Reshaping a nanobody against a TetR family regulator

The starting design is a 124-residue nanobody that sits against the helices of a putative TetR family transcriptional regulator from Thermosipho, making most of its contacts through its CDR3 loop. The structures are computed rather than measured, and every effect on binding is a computer's judgment of a predicted interface.

Target sequence: MTKKEKIIKYALKEFAEKGFLAASTNTISKASKVSKGAIFYHFKNKENLYIECFKKIQGEYEKEFLKFYSKNTHLDFFEFLIKWSYKKIEIAKEKPEYLQFFKTVESIPESLKEKIFKLNQEIYSKYIPYFSEKFEKLELKENMDRNFSFKITFEILEYFSKKYYYEFESNLEKIMEEIEKVINIIKFGILK

Starting nanobody: QVQLQESGGGLEQAGDSLRLSCAASGLIFSISDMGWFRQAPGKEREFVAYIRGIDGSTYYTNSVKGRFTISRDNAKNTVYLQMNSLKPEDTAVYYCARISWFRFIFPFASYIYWGQGTQVTVSS

Predicted complex (target, then binder):
Amino acid sequence: MTKKEKIIKYALKEFAEKGFLAASTNTISKASKVSKGAIFYHFKNKENLYIECFKKIQGEYEKEFLKFYSKNTHLDFFEFLIKWSYKKIEIAKEKPEYLQFFKTVESIPESLKEKIFKLNQEIYSKYIPYFSEKFEKLELKENMDRNFSFKITFEILEYFSKKYYYEFESNLEKIMEEIEKVINIIKFGILK
Amino acid sequence: QVQLQESGGGLEQAGDSLRLSCAASGLIFSISDMGWFRQAPGKEREFVAYIRGIDGSTYYTNSVKGRFTISRDNAKNTVYLQMNSLKPEDTAVYYCARISWFRFIFPFASYIYWGQGTQVTVSS
Repeated sequence: MTKKEKIIKYALKEFAEKGFLAASTNTISKASKVSKGAIFYHFKNKENLYIECFKKIQGEYEKEFLKFYSKNTHLDFFEFLIKWSYKKIEIAKEKPEYLQFFKTVESIPESLKEKIFKLNQEIYSKYIPYFSEKFEKLELKENMDRNFSFKITFEILEYFSKKYYYEFESNLEKIMEEIEKVINIIKFGILK
Repeated sequence: QVQLQESGGGLEQAGDSLRLSCAASGLIFSISDMGWFRQAPGKEREFVAYIRGIDGSTYYTNSVKGRFTISRDNAKNTVYLQMNSLKPEDTAVYYCARISWFRFIFPFASYIYWGQGTQVTVSS
């Protein structure tokens, strides 16, 4: 593990626990056993360090998604959504600090929010085709607008995913059962 | 089919007030996150104000705090930017934005739908 990777590991935990403003580079330095000078050399400031923590978590989700996708190309759109939901629950159980970290985005400085926002749009553009390509194979009910059905599916799922990200200390299995029921309602509402 | 129509821009004097409106179309407006961005000549588009759909929480860039207020009317599918105590540095094209989050795909995937923009000019 490189010094840079070690710094990110402990910085991620500190940001997740304390939030951006209260997080301490002194605490990160002590926990990582890397000097403050080396932290500054690699990252320049706390904002860049936060961005690198964000990118690390995002990169791990991307890696897990691509692995998941390669094993599940045969699933239809709705089966794929349900199984990916279970995989995300698995990640949340193994790395609870990742969801805690994402909750801190609400309280970061606005200039940092703009950078995170740009990164979020890049991720959307890169991965939405994996879902839309499966959606295009669906046979929909007569008179169903295909583009609208795709968009509304994810808007509905976004509403319920909030419980997942902001209330994850609750029973994750109950949240997943609710999301699975929602996915099935959408499926039977739009499929032929 | 998300459509955003801004209105209310114009020429104002320093110290004046102005209210921008953005009519949004599409389902689930009441839970959509909405915002205002602006772009001054020769500069990148910058964040001004943001309102969350679910809980109504608001966020502002520092240069407009205490002067600008974002609000929404879910019955009219409209978001507003009340701009008080205008300054010449507020001169810009103001863009309404609808932020669609796709947290189901990844924790922070999102897409922004942009309006056409409305010009606000503040003379000294």

Residues are numbered sequentially along each chain, without an antibody numbering scheme. Binder F104, I105, F106, P107 and F108 form a nonpolar run that lies among target side chains including Y61, W84, F102 and F154. Binder R52, R98 and R103 form salt bridges with target E106, E155 and E158, respectively, while framework residue F47 rests against target E110 and E114. Each mutant is built from and compared with the working design, meaning the best design so far.

What happens with F to Y at position 102 and F to G at position 108? The pair is predicted to improve binding, and this mutant becomes the working design. In CDR3, binder Y102 keeps the old ring's contacts with target Y124 and F154 and adds I128. Binder G108 gives up packing against target F54, Q58 and F102 but retains the backbone hydrogen bond to N120. A ring at 108 appears dispensable, although neither substitution can be credited alone.

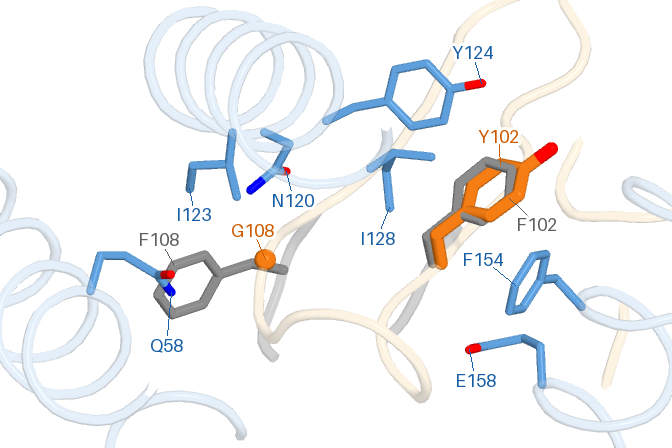
F to Y at 102 and F to G at 108 near target N120, Y124, I128 and F154, with old side chains gray, new ones orange and target residues blue. Throughout, dashed lines are the polar contacts of just the one model drawn; the text goes by what most predictions agree on, which may be fewer bonds.

How do R to S at position 52 and F to L at position 106 fare? Predicted binding is about the same, so neither is kept. In CDR2, binder R52 has a salt bridge to target E106 and a hydrogen bond to Y166, whereas serine only grazes K162. In CDR3, leucine still meets target Y61, I123 and Y127 but loses E62, F65 and W84. New backbone hydrogen bonds elsewhere, to target W84 and Q121, may offset these losses.

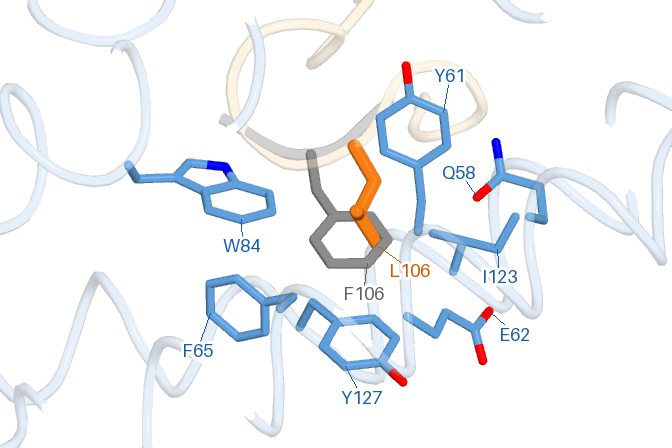
F to L at 106 among target Y61, E62, F65, W84, I123 and Y127.

What about F to M at position 106 by itself? This substitution is predicted to improve binding and is carried forward. Methionine keeps the phenylalanine's contacts with target Y61, E62, F65, I123 and Y127, losing only W84. Nearby, binder F104 trades a backbone hydrogen bond to target E158 for one to W84, and leaves S161 for S85 and F154. A flexible nonpolar chain may fill this pocket while letting the neighboring loop settle better.

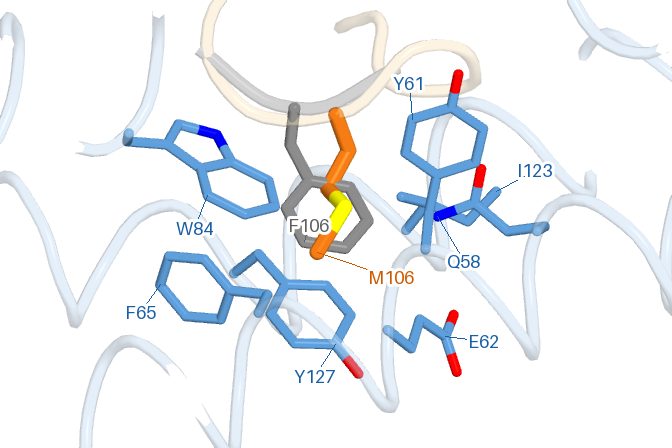
F to M at 106 among target Y61, E62, F65, W84, I123 and Y127.

What follows from R to K at position 103 with M to W at position 106? Together they are predicted to impair binding severely, and both are dropped. In the working design, binder R103 pairs with target E158, and binder M106 lies among target Y61, F65 and Y127. The mutant cannot be placed reliably, so its contacts are unknown. Tryptophan may be too bulky for the pocket, but its effect cannot be separated from that of lysine.

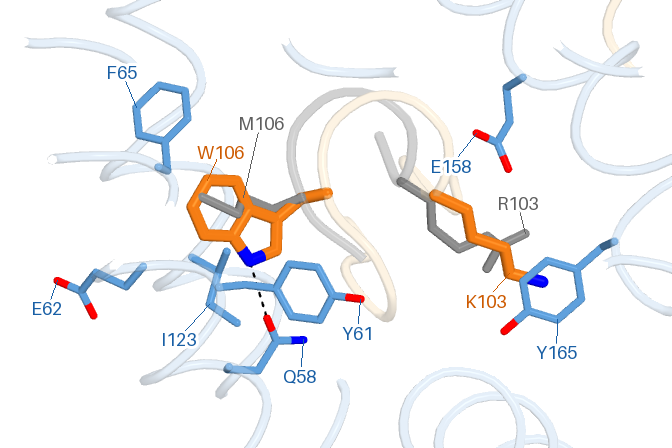
R to K at 103 and M to W at 106, with target Y61, F65, I123 and E158.

Does F to I at position 104 make a difference? It is predicted to leave binding essentially unchanged, and phenylalanine stays. Isoleucine preserves this CDR3 position's packing against target L81, F154 and L157 and its backbone hydrogen bond to K88. It loses contact with target S85 and I179, along with the backbone bond to W84. A smaller nonpolar side chain seems sufficient to cover the important part of this patch.

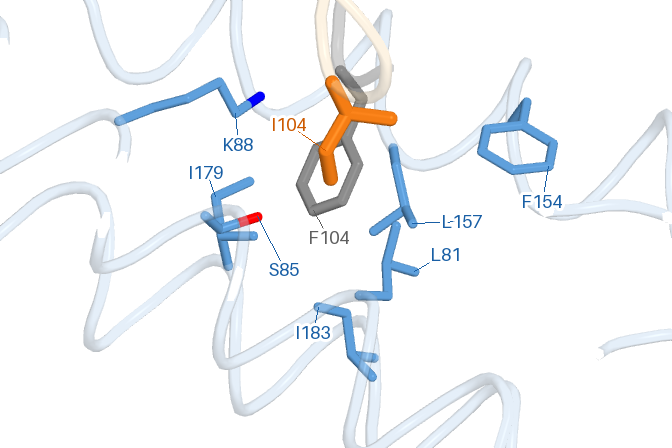
F to I at 104 beside target L81, K88, F154, L157 and I179.

What do I to L at position 54 and P to T at position 107 do? They are predicted to impair binding, so the working design stands. In CDR2, leucine keeps the contact with target K162 but loses Y166. In CDR3, threonine still touches target F102 and gains a backbone hydrogen bond to Q58, but lacks proline's contact with Y61. Lost packing or a looser loop could outweigh the new bond, and either substitution could be responsible.

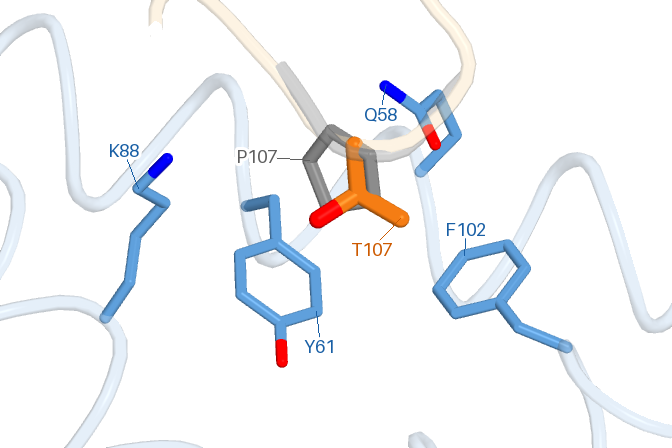
P to T at 107 beside target Q58, Y61, K88 and F102.

And P to K at position 107 alone? A large impairment of binding is predicted, and proline remains. Binder P107 lies against the rings of target Y61 and F102, while the lysine mutant yields no trustworthy arrangement to inspect. Proline is compact and restricts the backbone, so a long, charged replacement plausibly disturbs both the nonpolar fit and the shape of the loop.

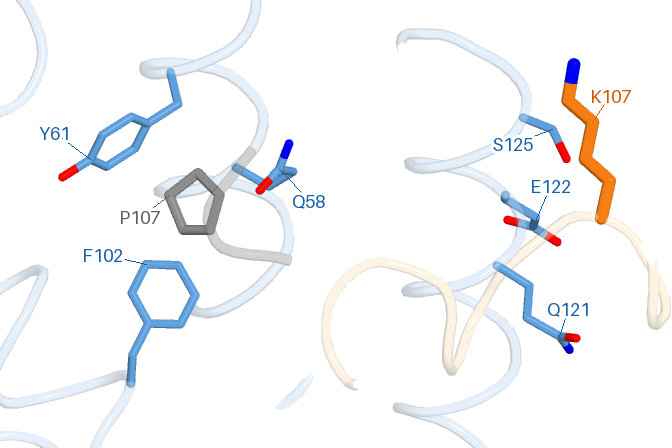
P to K at 107, laid onto the earlier design's pose, near target Q58, Y61 and F102.

How does the design respond to I to V at position 54 and A to I at position 109? The combination is predicted to impair binding greatly and is discarded. Binder V54 loses target Y166 and scarcely reaches K162. In CDR3, binder I109 meets target I123 and Y124 just as alanine does, but binder F104 loses its hold on target W84 and F154, and binder I105 leaves target Y127. Extra bulk at 109 may displace the loop, though the valine could also contribute.

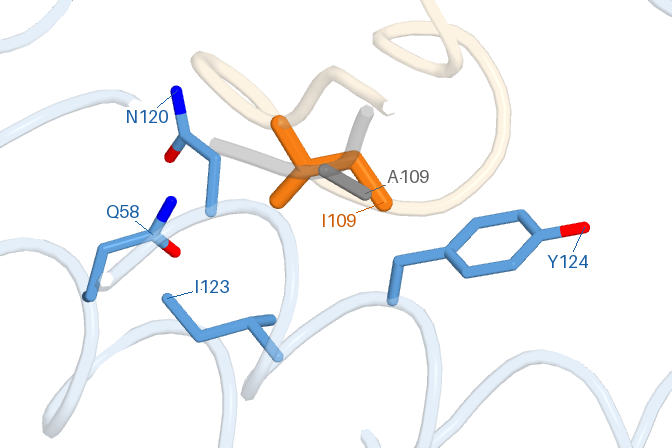
A to I at 109 beside target Q58, N120, I123 and Y124.

What comes of Y to E at position 59 with I to Q at position 112? No clear change in binding is predicted, and neither is adopted. In CDR2, glutamate exchanges tyrosine's hydrogen bond to the backbone of target E106 for a salt bridge with K113. In CDR3, glutamine keeps the contact with target Q121, adds F117 and forms hydrogen bonds with both. Polar groups must shed water to pair up, which may explain why the added bonds bring no net gain.

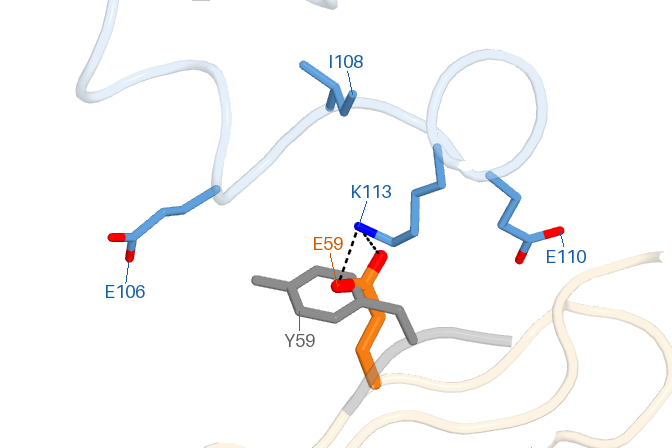
Y to E at 59 near target E106, E110 and K113.

What is the effect of S to V at position 110? Valine is predicted to improve binding and joins the working design. This CDR3 position keeps its backbone-to-backbone hydrogen bond with target N120 and now also packs against that residue. Elsewhere, backbone bonds to target K88 and E110 appear, while binder F104 loses its bond to target W84. Valine favors an extended backbone, so it may steady the pairing with N120 as well as adding contact.

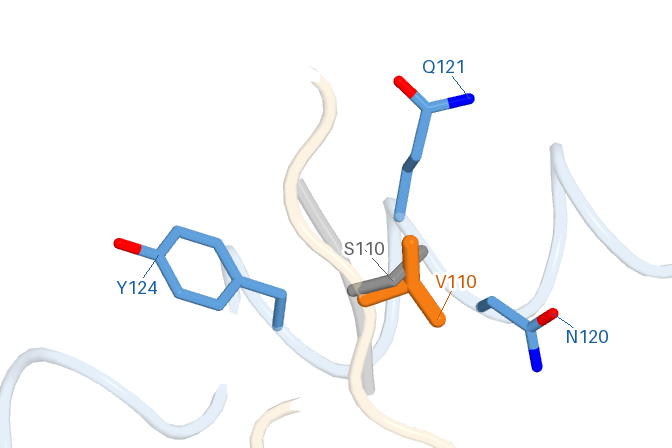
S to V at 110 beside target N120, Q121 and Y124.

Where do G to Q at position 108 and I to F at position 112 lead? Binding is predicted to improve, and both are carried forward. Binder Q108 keeps the backbone hydrogen bond to target N120, adds another through its side chain, and reaches target F54 and F102. Binder F112 retains the contact with target Q121 and extends to F117. Glutamine seems suited to a site that is partly polar and partly aromatic, and phenylalanine to a neighboring ring, but their separate contributions are unknown.

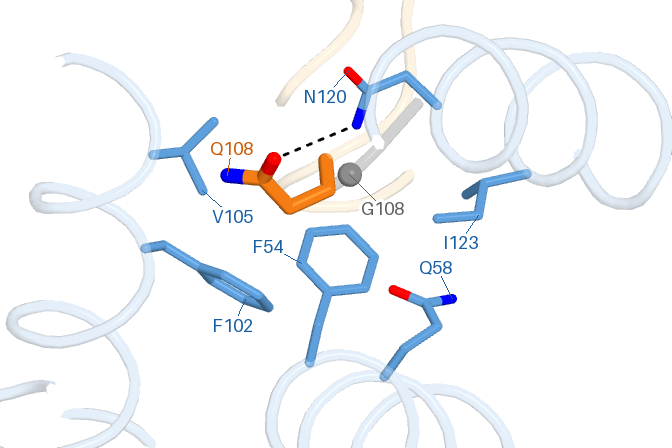
G to Q at 108 among target F54, Q58, F102 and N120.

What happens with M to L at position 106 and Q to G at position 108? These substitutions are predicted to impair binding, so methionine and glutamine stay. Leucine touches target Y61, W84, I123 and Y127 but misses E62 and F65, which methionine reaches. Glycine loses target F54 and F102 and the side-chain hydrogen bond to N120. Both positions thus shed contacts, and either loss could account for the result.

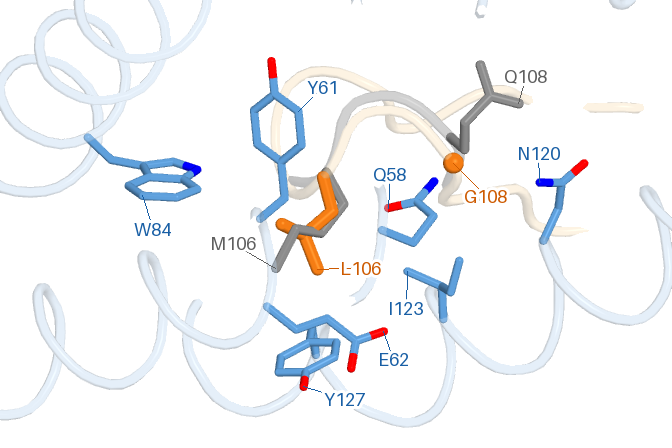
M to L at 106 and Q to G at 108, with target Y61, E62, W84, N120 and Y127.

How about R to Y at position 52 with A to G at position 109? The prediction is impaired binding, and the mutant is set aside. Tyrosine cannot form arginine's salt bridge and only brushes target E106. Glycine lacks the methyl group that alanine rests against target I123 and Y124, and it makes the backbone more flexible. The earlier serine mutant loses the same salt bridge without a net cost, which points tentatively to position 109, though neither mutant isolates a substitution.

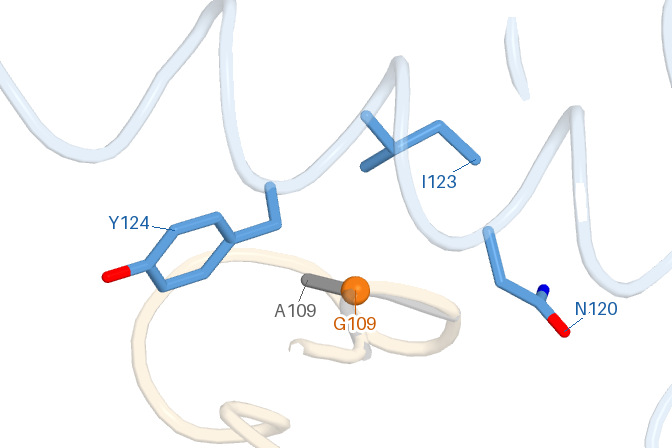
A to G at 109 beside target N120, I123 and Y124.

What does A to K at position 109 do on its own? It is predicted to impair binding sharply, and alanine is retained. Binder A109 tucks against target I123 and Y124, but the lysine mutant's placement is too uncertain to assign contacts. A reasonable inference is that this spot has little room for a long side chain and poorly accommodates a charge.

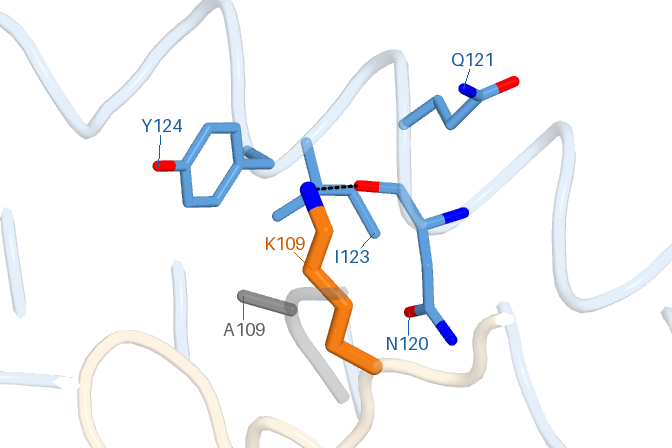
A to K at 109 with target N120, Q121, I123 and Y124.

Does R to D at position 103 matter? Predicted binding holds roughly steady, and the working design keeps arginine. Aspartate replaces the salt bridge to target E158 with two nearby negative charges, yet the backbone hydrogen bonds to target K88 and E158 survive. It also removes a positive charge from beside target K162, and binder F104 gains a backbone bond to target E158. The backbone may therefore matter more here than the charge.

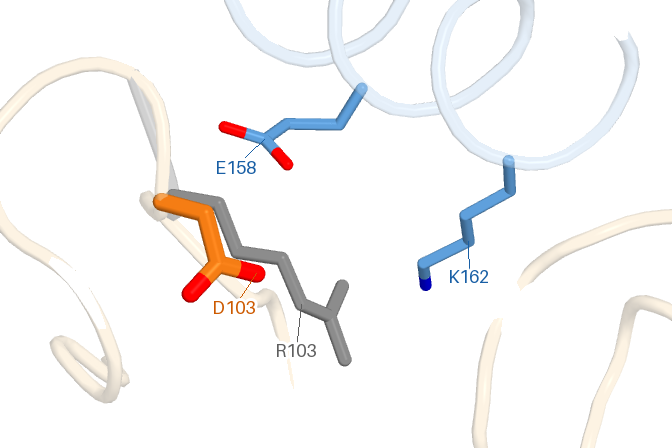
R to D at 103 near target E158 and K162.

The best design overall carries F to Y at position 102, F to M at position 106, F to Q at position 108, S to V at position 110 and I to F at position 112, all in CDR3. Together these are predicted to improve binding greatly over the start, and the interface is modelled with confidence.

Final nanobody: QVQLQESGGGLEQAGDSLRLSCAASGLIFSISDMGWFRQAPGKEREFVAYIRGIDGSTYYTNSVKGRFTISRDNAKNTVYLQMNSLKPEDTAVYYCARISWYRFIMPQAVYFYWGQGTQVTVSS

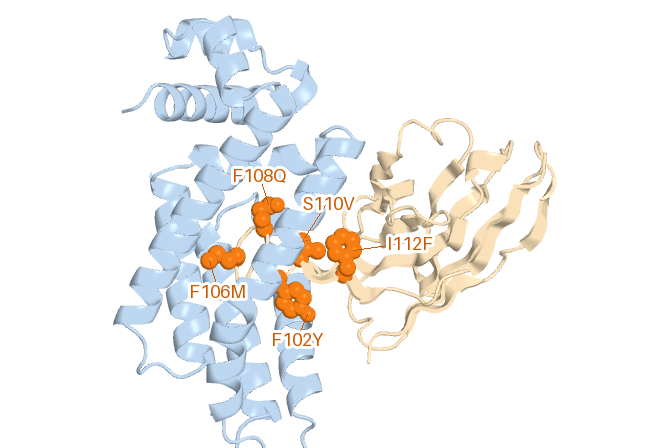
The whole final complex, with the target pale blue, the binder pale orange and side chains that differ from the start as orange spheres.

The predictions favor a binder whose CDR3 lays nonpolar side chains against the target's helices while its backbone hydrogen bonds to target W84, K88, N120 and E158. At binder position 106 they prefer methionine, which is flexible and still reaches target E62 and F65. Binder position 104 accepts phenylalanine or isoleucine, 107 does best with proline, 109 with alanine and 110 with valine. Aromatic residues at 102 and 112 and a hydrogen-bonding glutamine at 108 also belong to the favored design, though their support comes only from paired substitutions.

The clearest thing to avoid is lysine at binder position 107 or 109. Tryptophan at 106, threonine at 107, and isoleucine or glycine at 109 are also suspect, each on the evidence of a double mutant. Mutants that add a salt bridge at 59 or remove one at 103 barely shift predicted binding, so this target appears to reward close fit and backbone pairing more than extra charge pairs.